User: The target is an AlpA family phage regulatory protein from Acinetobacter.

Target sequence: MSPQDPNIYKRLLERDYWRICQLATTAEHKERIYKTSKGLERRIKARPPSVGILPLGRSTIYDLVRKGEMPAPVRLSERVSAWRTADLIEWLESKQ

Starting minibinder: GFNEQEEEDEREFRESMSEIIQIVRDFRNDMNDAESPREARRIFREAMEMLSGYRDYQLYFDRDILYGFMRYMRNLANYTIRRLQ

The predicted pose of the binder on its target:
């Protein structure tokens, strides 16, 4: 399923680089709780949903990158990677 | 703006990594105390389900750290199940 924003190219040109949090659309992750065998309770906090420019989740995007079906991000720093707008545009045009 | 998003991403990364490491530590301790193959399989399945919520971080690192933890956990579970049979 590939719903598309009719103005996606104009939106892509608003930045030179796009972070995964700006690209991906993710559902809410609810609070999760588990217990160890000794009864210790651990709590994983909820994380809010995010709506990005693509109708794809983070894991889907990374899977496509790993398979070579989507451009890889470039590394901007030790902890920050982002996609070049030009690479994303070229990729989207290839899907037409 | 963009700087706010960078700061939020860094915080989320640190919190998620800490959570993942704790899950792996709890898994190791529970697996070391497991008393049957059925218990070991349950511990493994529950831990893997807890980690599945973090798969979005695979390419956030230079290395595939999450899959490395999952491979470690599978190897430990297989060893434990074999030991208990």
């Amino acid at each position: 399923m590939s719903p598309q924003d009719p103005n996606i190219y104009k939106r892509l040109l608003e930045r030179d680089y796009w972070r995964i949090c700006q690209l991906a659309t993710t559902a809410e992750h609810k609070e999760r709780i588990y217990k160890t065998s000794k009864g210790l309770e651990r709590r994983i906090k909820a994380r809010p949903p995010s709506v990005g420019i693509l109708p794809l989740g983070r894991s889907t995007i990374y899977d496509l990158v790993r398979k070579g079906e989507m451009p890889a991000p470039v590394r901007l720093s030790e902890r920050v990677s982002a996609w070049r707008t030009a690479d994303l545009i070229e990729w989207l045009e290839s899907k037409q | 703006g963009f700087n706010e998003q960078e700061e939020e991403d860094e915080r989320e990364f640190r919190e998620s990594m800490s959570e993942i490491i704790q899950i792996v530590r709890d898994f190791r301790n529970d697996m070391n105390d497991a008393e049957s193959p059925r218990e070991a399989r349950r511990i493994f399945r529950e831990a893997m389900e807890m980690l599945s919520g973090y798969r979005d971080y695979q390419l956030y690192f230079d290395r595939d750290i999450l899959y490395g933890f999952m491979r470690y956990m599978r190897n430990l579970a297989n060893y434990t199940i074999r030991r208990l049979q």

What is the site like?

Reply: It spans helices, strands and loops rich in arginine and lysine, with aromatic surfaces at target Tyr34 and Tyr62. All structures and binding outcomes here are computed, not measured.

User: What's the outcome of giving the binder phenylalanine in place of Glu10 and valine in place of Ile43?

Reply: No meaningful predicted shift. Phe10 trades a salt bridge to target Arg79 for packing against it, Val43 has no stable contact, and the binder repositions. The start remains the incumbent, the best design so far, on which each step builds.

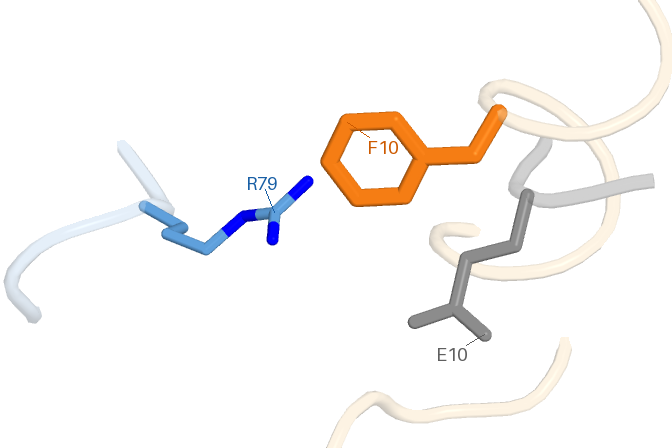
Phenylalanine in place of Glu10 beside target Arg79, with the old side chain gray, the new orange and target residues blue. Throughout, dashed lines are the polar contacts of just the one model drawn; the description keeps to bonds found in a majority of the models.

User: Would aspartate in place of Glu19 and methionine in place of Asp26 hold more firmly?

Reply: No, far less firmly, by prediction, and no reliable pose emerges. The original acids pair with target Arg47 and Arg42, so shortening one and neutralizing the other may undo those anchors.

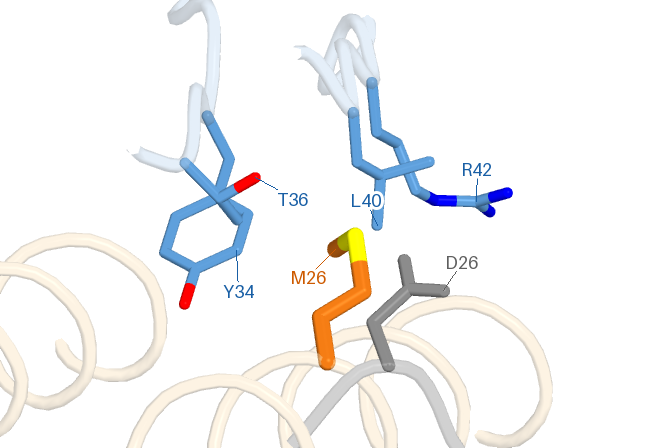
Methionine in place of Asp26, with target Tyr34, Thr36 and Arg42.

User: Do glutamate in place of Asp56 and glutamine in place of Arg63 improve on the incumbent?

Reply: Yes, predicted binding improves, and both edits stay. Position 56 moves its packing from target Arg58 to Thr26, and Gln63 rests against target Tyr62, whereas the arginine has no regular partner. Either edit could be responsible.

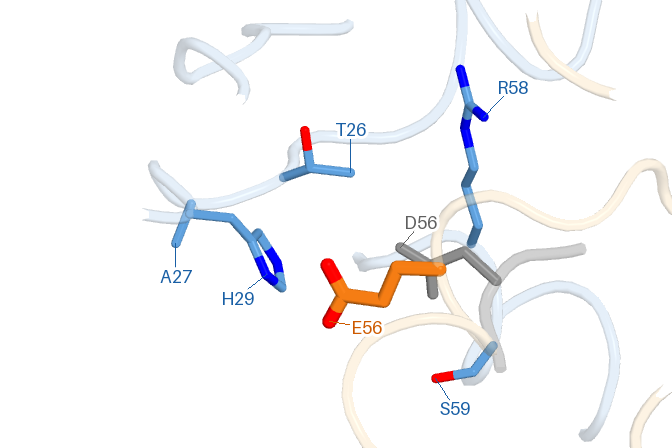
Glutamate in place of Asp56, with target Thr26, Arg58 and Ser59.

User: What comes of glutamine in place of both Gly53 and Glu56, with leucine in place of Tyr60?

Reply: A predicted reduction, with the pose uncertain. Binder Tyr60 lies against target Tyr62, Val65 and Pro73, a patch that leucine may cover poorly, though either glutamine could also hurt.

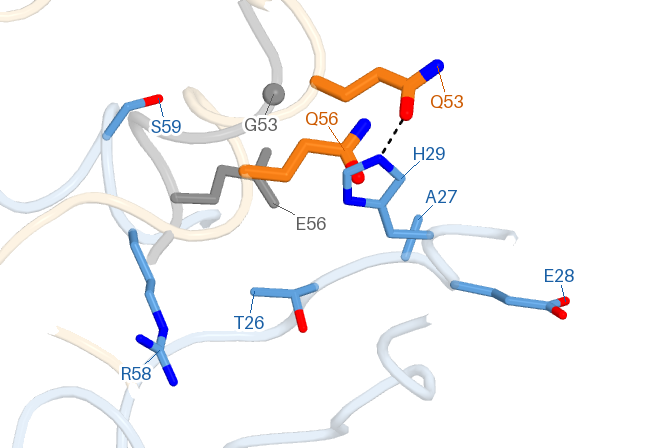
Glutamine in place of Glu56 and Gly53, with target Thr26, His29 and Arg58.

User: Would leucine in place of Glu12 and aspartate in place of Glu56 tighten the hold?

Reply: Yes, greatly, in the model, and this becomes the incumbent. Leu12 gives up a salt bridge to target Arg58 and packs against target Arg47, whose hydrocarbon stem can suit leucine. Binder Asp9 takes over that bridge, and Asp56 adds a hydrogen bond to target His29.

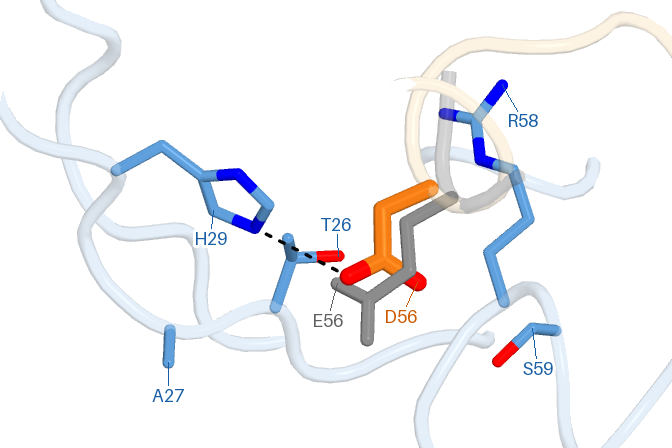
Aspartate in place of Glu56, with target Thr26, His29 and Arg58.

User: Does binding improve with asparagine in place of Asp33 and tyrosine in place of Glu49?

Reply: No, predicted binding declines sharply. Asn33 loses the salt bridge to target Lys38, while Tyr49 keeps a backbone hydrogen bond to target Arg32. Removing two acids probably suits this basic surface badly.

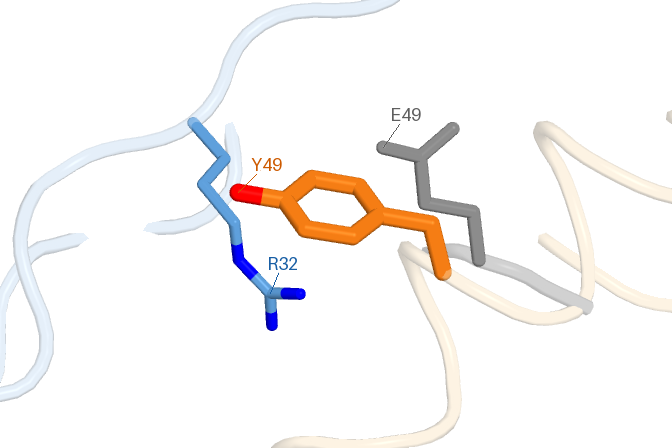
Tyrosine in place of Glu49, with target Arg32.

User: What's the outcome of phenylalanine in place of Asp30 and arginine in place of Gly53?

Reply: A large predicted reduction. Phe30 still meets target Thr36 and Ser37 but loses the hydrogen bond to the latter's backbone, and binder Asp33 loses its salt bridge. New bonds from Arg53 to target His29 and Lys30 apparently cannot compensate.

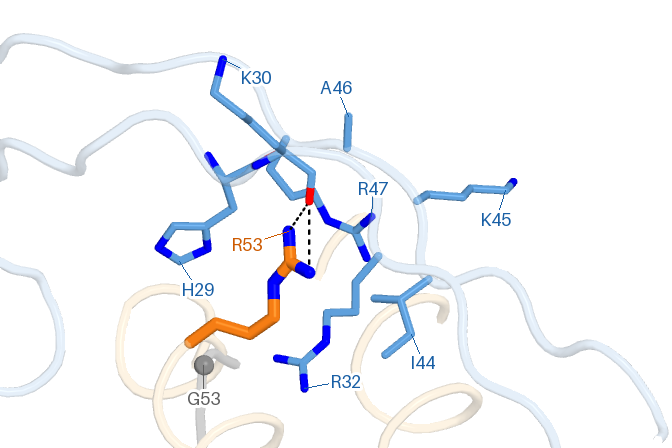
Arginine in place of Gly53, with target His29, Lys30 and Arg32.

User: Would valine in place of Glu49, histidine in place of Arg55 and phenylalanine in place of Tyr60 grip better?

Reply: No, the modelled grip is much weaker. Val49 lets go of target Arg32, and His55 loses the salt bridge to target Asp63. Phe60 leaves the target's Tyr62 patch for Arg79. Any of these losses could matter.

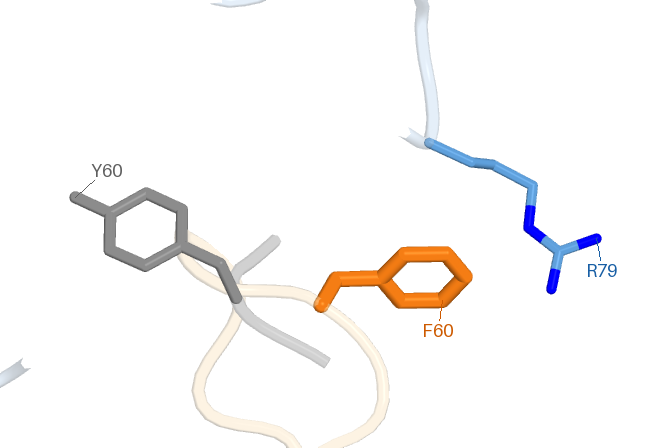
Phenylalanine in place of Tyr60 near target Arg79, with the old binder laid onto the new pose.

User: Do tyrosine in place of binder Gln22 and glutamine in place of Tyr57 beat the incumbent?

Reply: No, computed binding falls steeply, with no dependable pose. In the incumbent, Gln22 lies against target Arg42, and Tyr57 against target His29 and Arg47. Added bulk at 22 or the missing ring at 57 may spoil the fit.

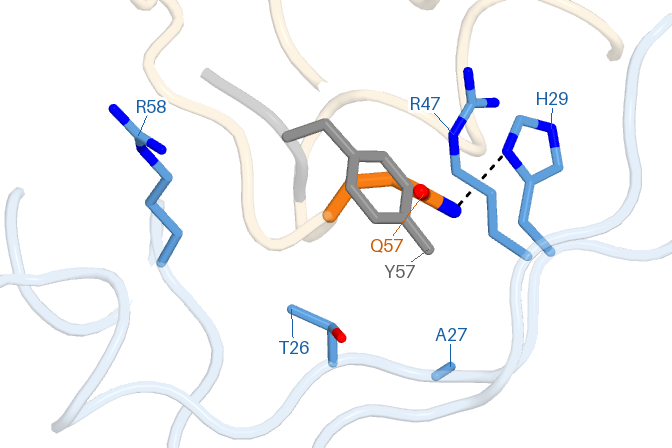
Glutamine in place of Tyr57, with target His29 and Arg47.

User: What follows from glutamate in place of Asp9 and valine in place of Glu49?

Reply: A predicted reduction. The longer Glu9 bridges target Arg19 as well as Arg58 but stops packing against target Cys21, and Val49 only grazes target Arg32. Extra salt bridges evidently do not guarantee a gain.

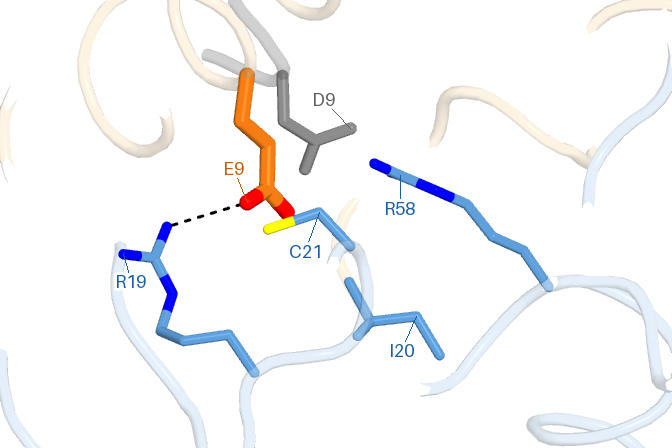
Glutamate in place of Asp9, with target Arg19, Cys21 and Arg58.

User: Would leucine in place of Ile43, glutamate in place of Asp56 and methionine in place of Gln58 hold more firmly?

Reply: Yes, more firmly by prediction, and all three carry forward. Glu56 leaves target Thr26 and His29 to pack against target Gly57 and Arg58, hydrogen bonding with Arg58 and Ser59. These begin a target helix, where exposed backbone amides typically welcome an acid. Positions 43 and 58 keep their contacts, so Glu56 is a plausible but unisolated cause.

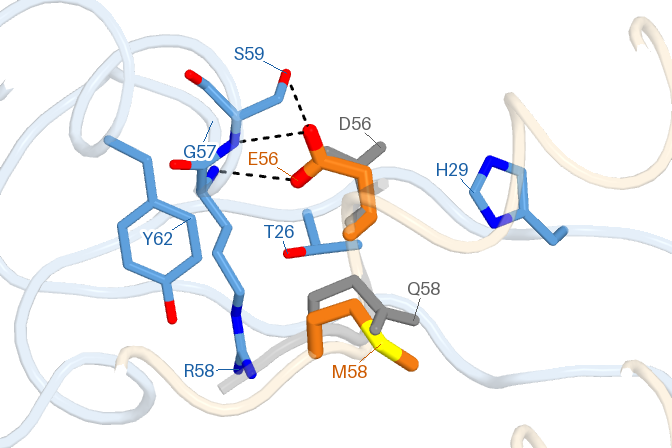
Glutamate in place of Asp56 and methionine in place of Gln58, with target Arg58, Ser59 and Tyr62.

User: Is binding improved by phenylalanine in place of Tyr54, glycine in place of Glu56 and aspartate in place of Phe61?

Reply: No, it is predicted to decline. Gly56 drops the glutamate's hydrogen bonds, and Asp61 exchanges packing against target Arg75 and Ser81 for a bond to that serine. Phe54 settles against target Ile44, seemingly too small a return.

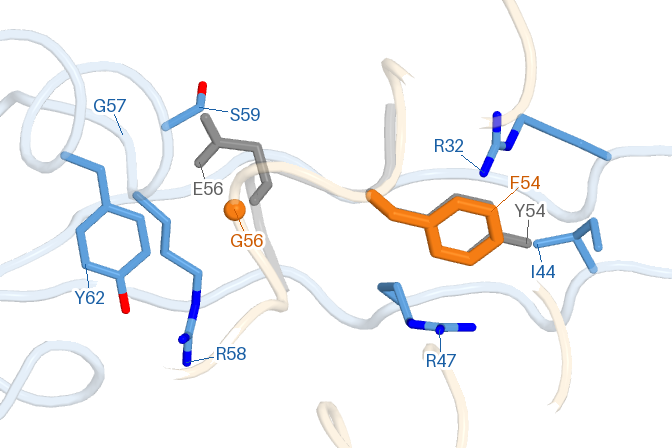
Glycine in place of Glu56 and phenylalanine in place of Tyr54, with target Ile44, Arg58 and Ser59.

User: What's the outcome of lysine in place of Glu39 and alanine in place of Leu43?

Reply: A large predicted reduction. Both originals merely brush target Ser37, so losing those contacts explains little. Added positive charge near a basic target, or poorer packing within the binder, might contribute.

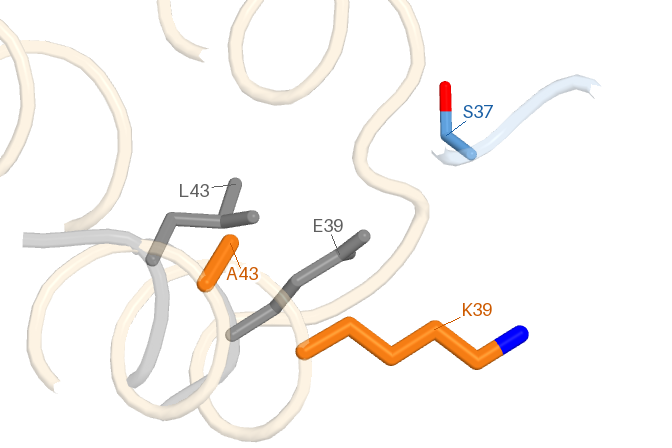
Lysine in place of Glu39 and alanine in place of Leu43, with target Ser37.

User: Would leucine in place of Phe13 and arginine in place of Tyr57 strengthen the hold?

Reply: No, the expected hold is far weaker. Arg57 bonds to the target backbone at Ala27 and Pro48 but loses the ring's packing against target Thr26 and His29, and may be repelled by target Arg47. Position 13 makes little contact either way.

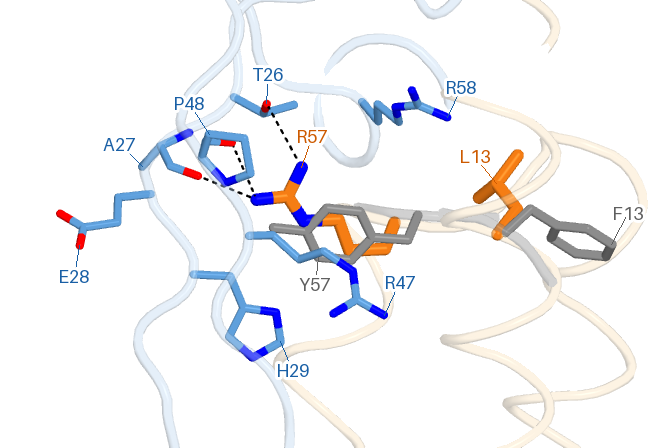
Arginine in place of Tyr57 and leucine in place of Phe13, with target His29, Arg47 and Arg58.

User: Do aspartate in place of Gln5, phenylalanine in place of Tyr57 and arginine in place of Gln63 improve on the incumbent?

Reply: No, predicted binding drops heavily and the pose is unresolved. The incumbent's Gln5 bonds to the backbone of target Cys21, which aspartate may not reach. The Tyr57 hydroxyl and Gln63's packing against target Tyr62 could also be missed.

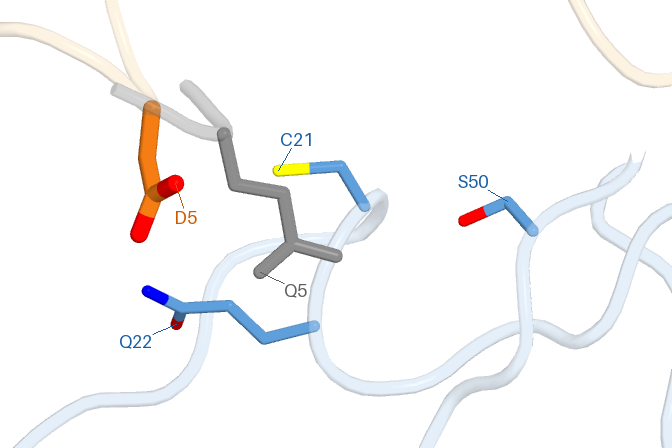
Aspartate in place of Gln5 near target Cys21 and Gln22, with the variant laid onto the earlier pose.

User: What comes of serine in place of Glu56 and glutamate in place of Met58?

Reply: A large computed reduction. Ser56 seems too short to keep the bonds to target Arg58 and Ser59. Binder Glu58 loses the backbone bonds to target Arg58 and Tyr62, and the binder shifts.

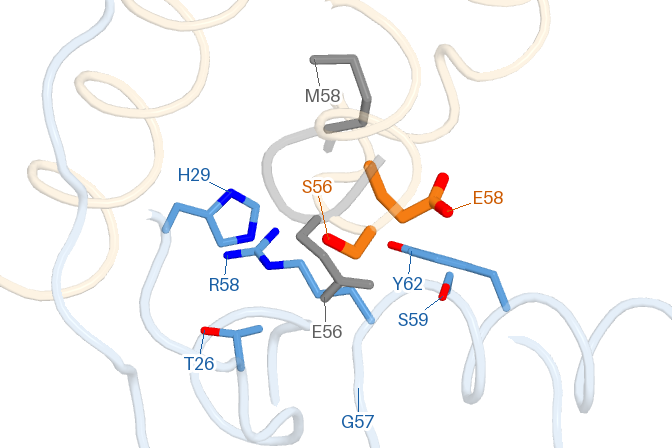
Serine in place of Glu56 and glutamate in place of Met58, with target Arg58, Ser59 and Tyr62.

User: Would histidine in place of Asp9 and phenylalanine in place of Met58 bind more firmly?

Reply: No, far less firmly in the model. His9 turns the salt bridge to target Arg58 into a hydrogen bond, and binder Phe58 and Glu56 each lose a bond to that arginine, suggesting it is a key anchor.

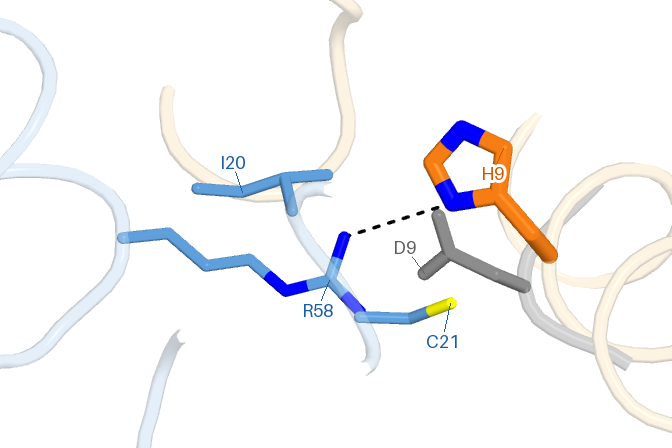
Histidine in place of Asp9, with target Cys21 and Arg58.

User: Does binding improve with leucine in place of Met50 and proline in place of both Glu56 and Phe61?

Reply: No, predicted binding declines greatly. Leu50 loses target Arg32, Pro61 loses target Ser81, and Pro56 only skims target Arg58 and Ser59. Proline may also distort both binder helices, which would fit binder Met58 losing its backbone bonds.

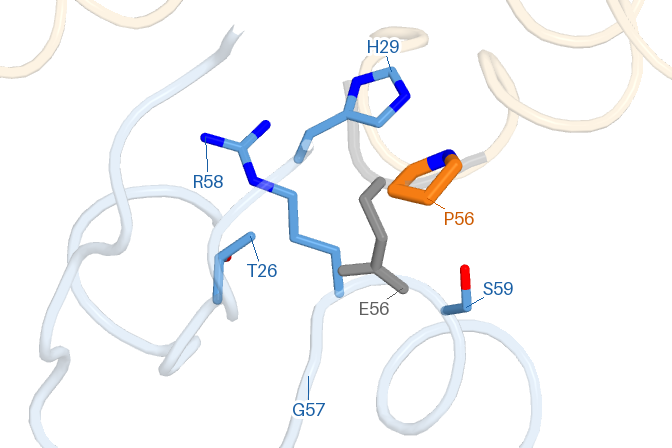
Proline in place of Glu56, with target Gly57, Arg58 and Ser59.

User: Which design is best overall?

Reply: The incumbent carrying Leu12, Leu43, Glu56, Met58 and Gln63, which is predicted to bind far better than the start.

Its sequence: GFNEQEEEDERLFRESMSEIIQIVRDFRNDMNDAESPREARRLFREAMEMLSGYREYMLYFDQDILYGFMRYMRNLANYTIRRLQ

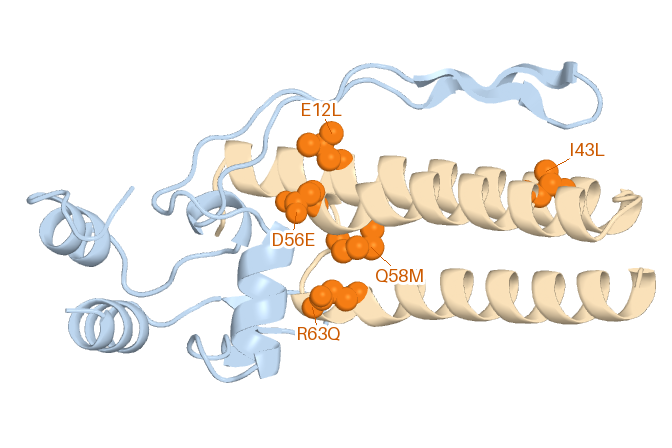
The final complex, with the target pale blue, the binder pale orange and side chains that differ from the start as orange spheres.

User: What does this target want from a binder?

Reply: Edits come in groups, so individual preferences are inferences. The predictions favor acids at binder positions 9, 19, 26, 33 and 49, facing target Arg58, Arg47, Arg42, Lys38 and Arg32 respectively. They also favor side chains that bond to the target's backbone: Gln5, Asp30 and Glu56, though aspartate at 56 also appears in an improved design.

For packing, they favor aromatic rings at binder Tyr57, Tyr60 and Phe61, supported by Leu12, Met50 and Gln63, with the Met58 backbone bonded to target Arg58 and Tyr62. They disfavor removing the anchoring acids, adding positive charge, replacing those rings, and putting glycine, serine or proline at 56.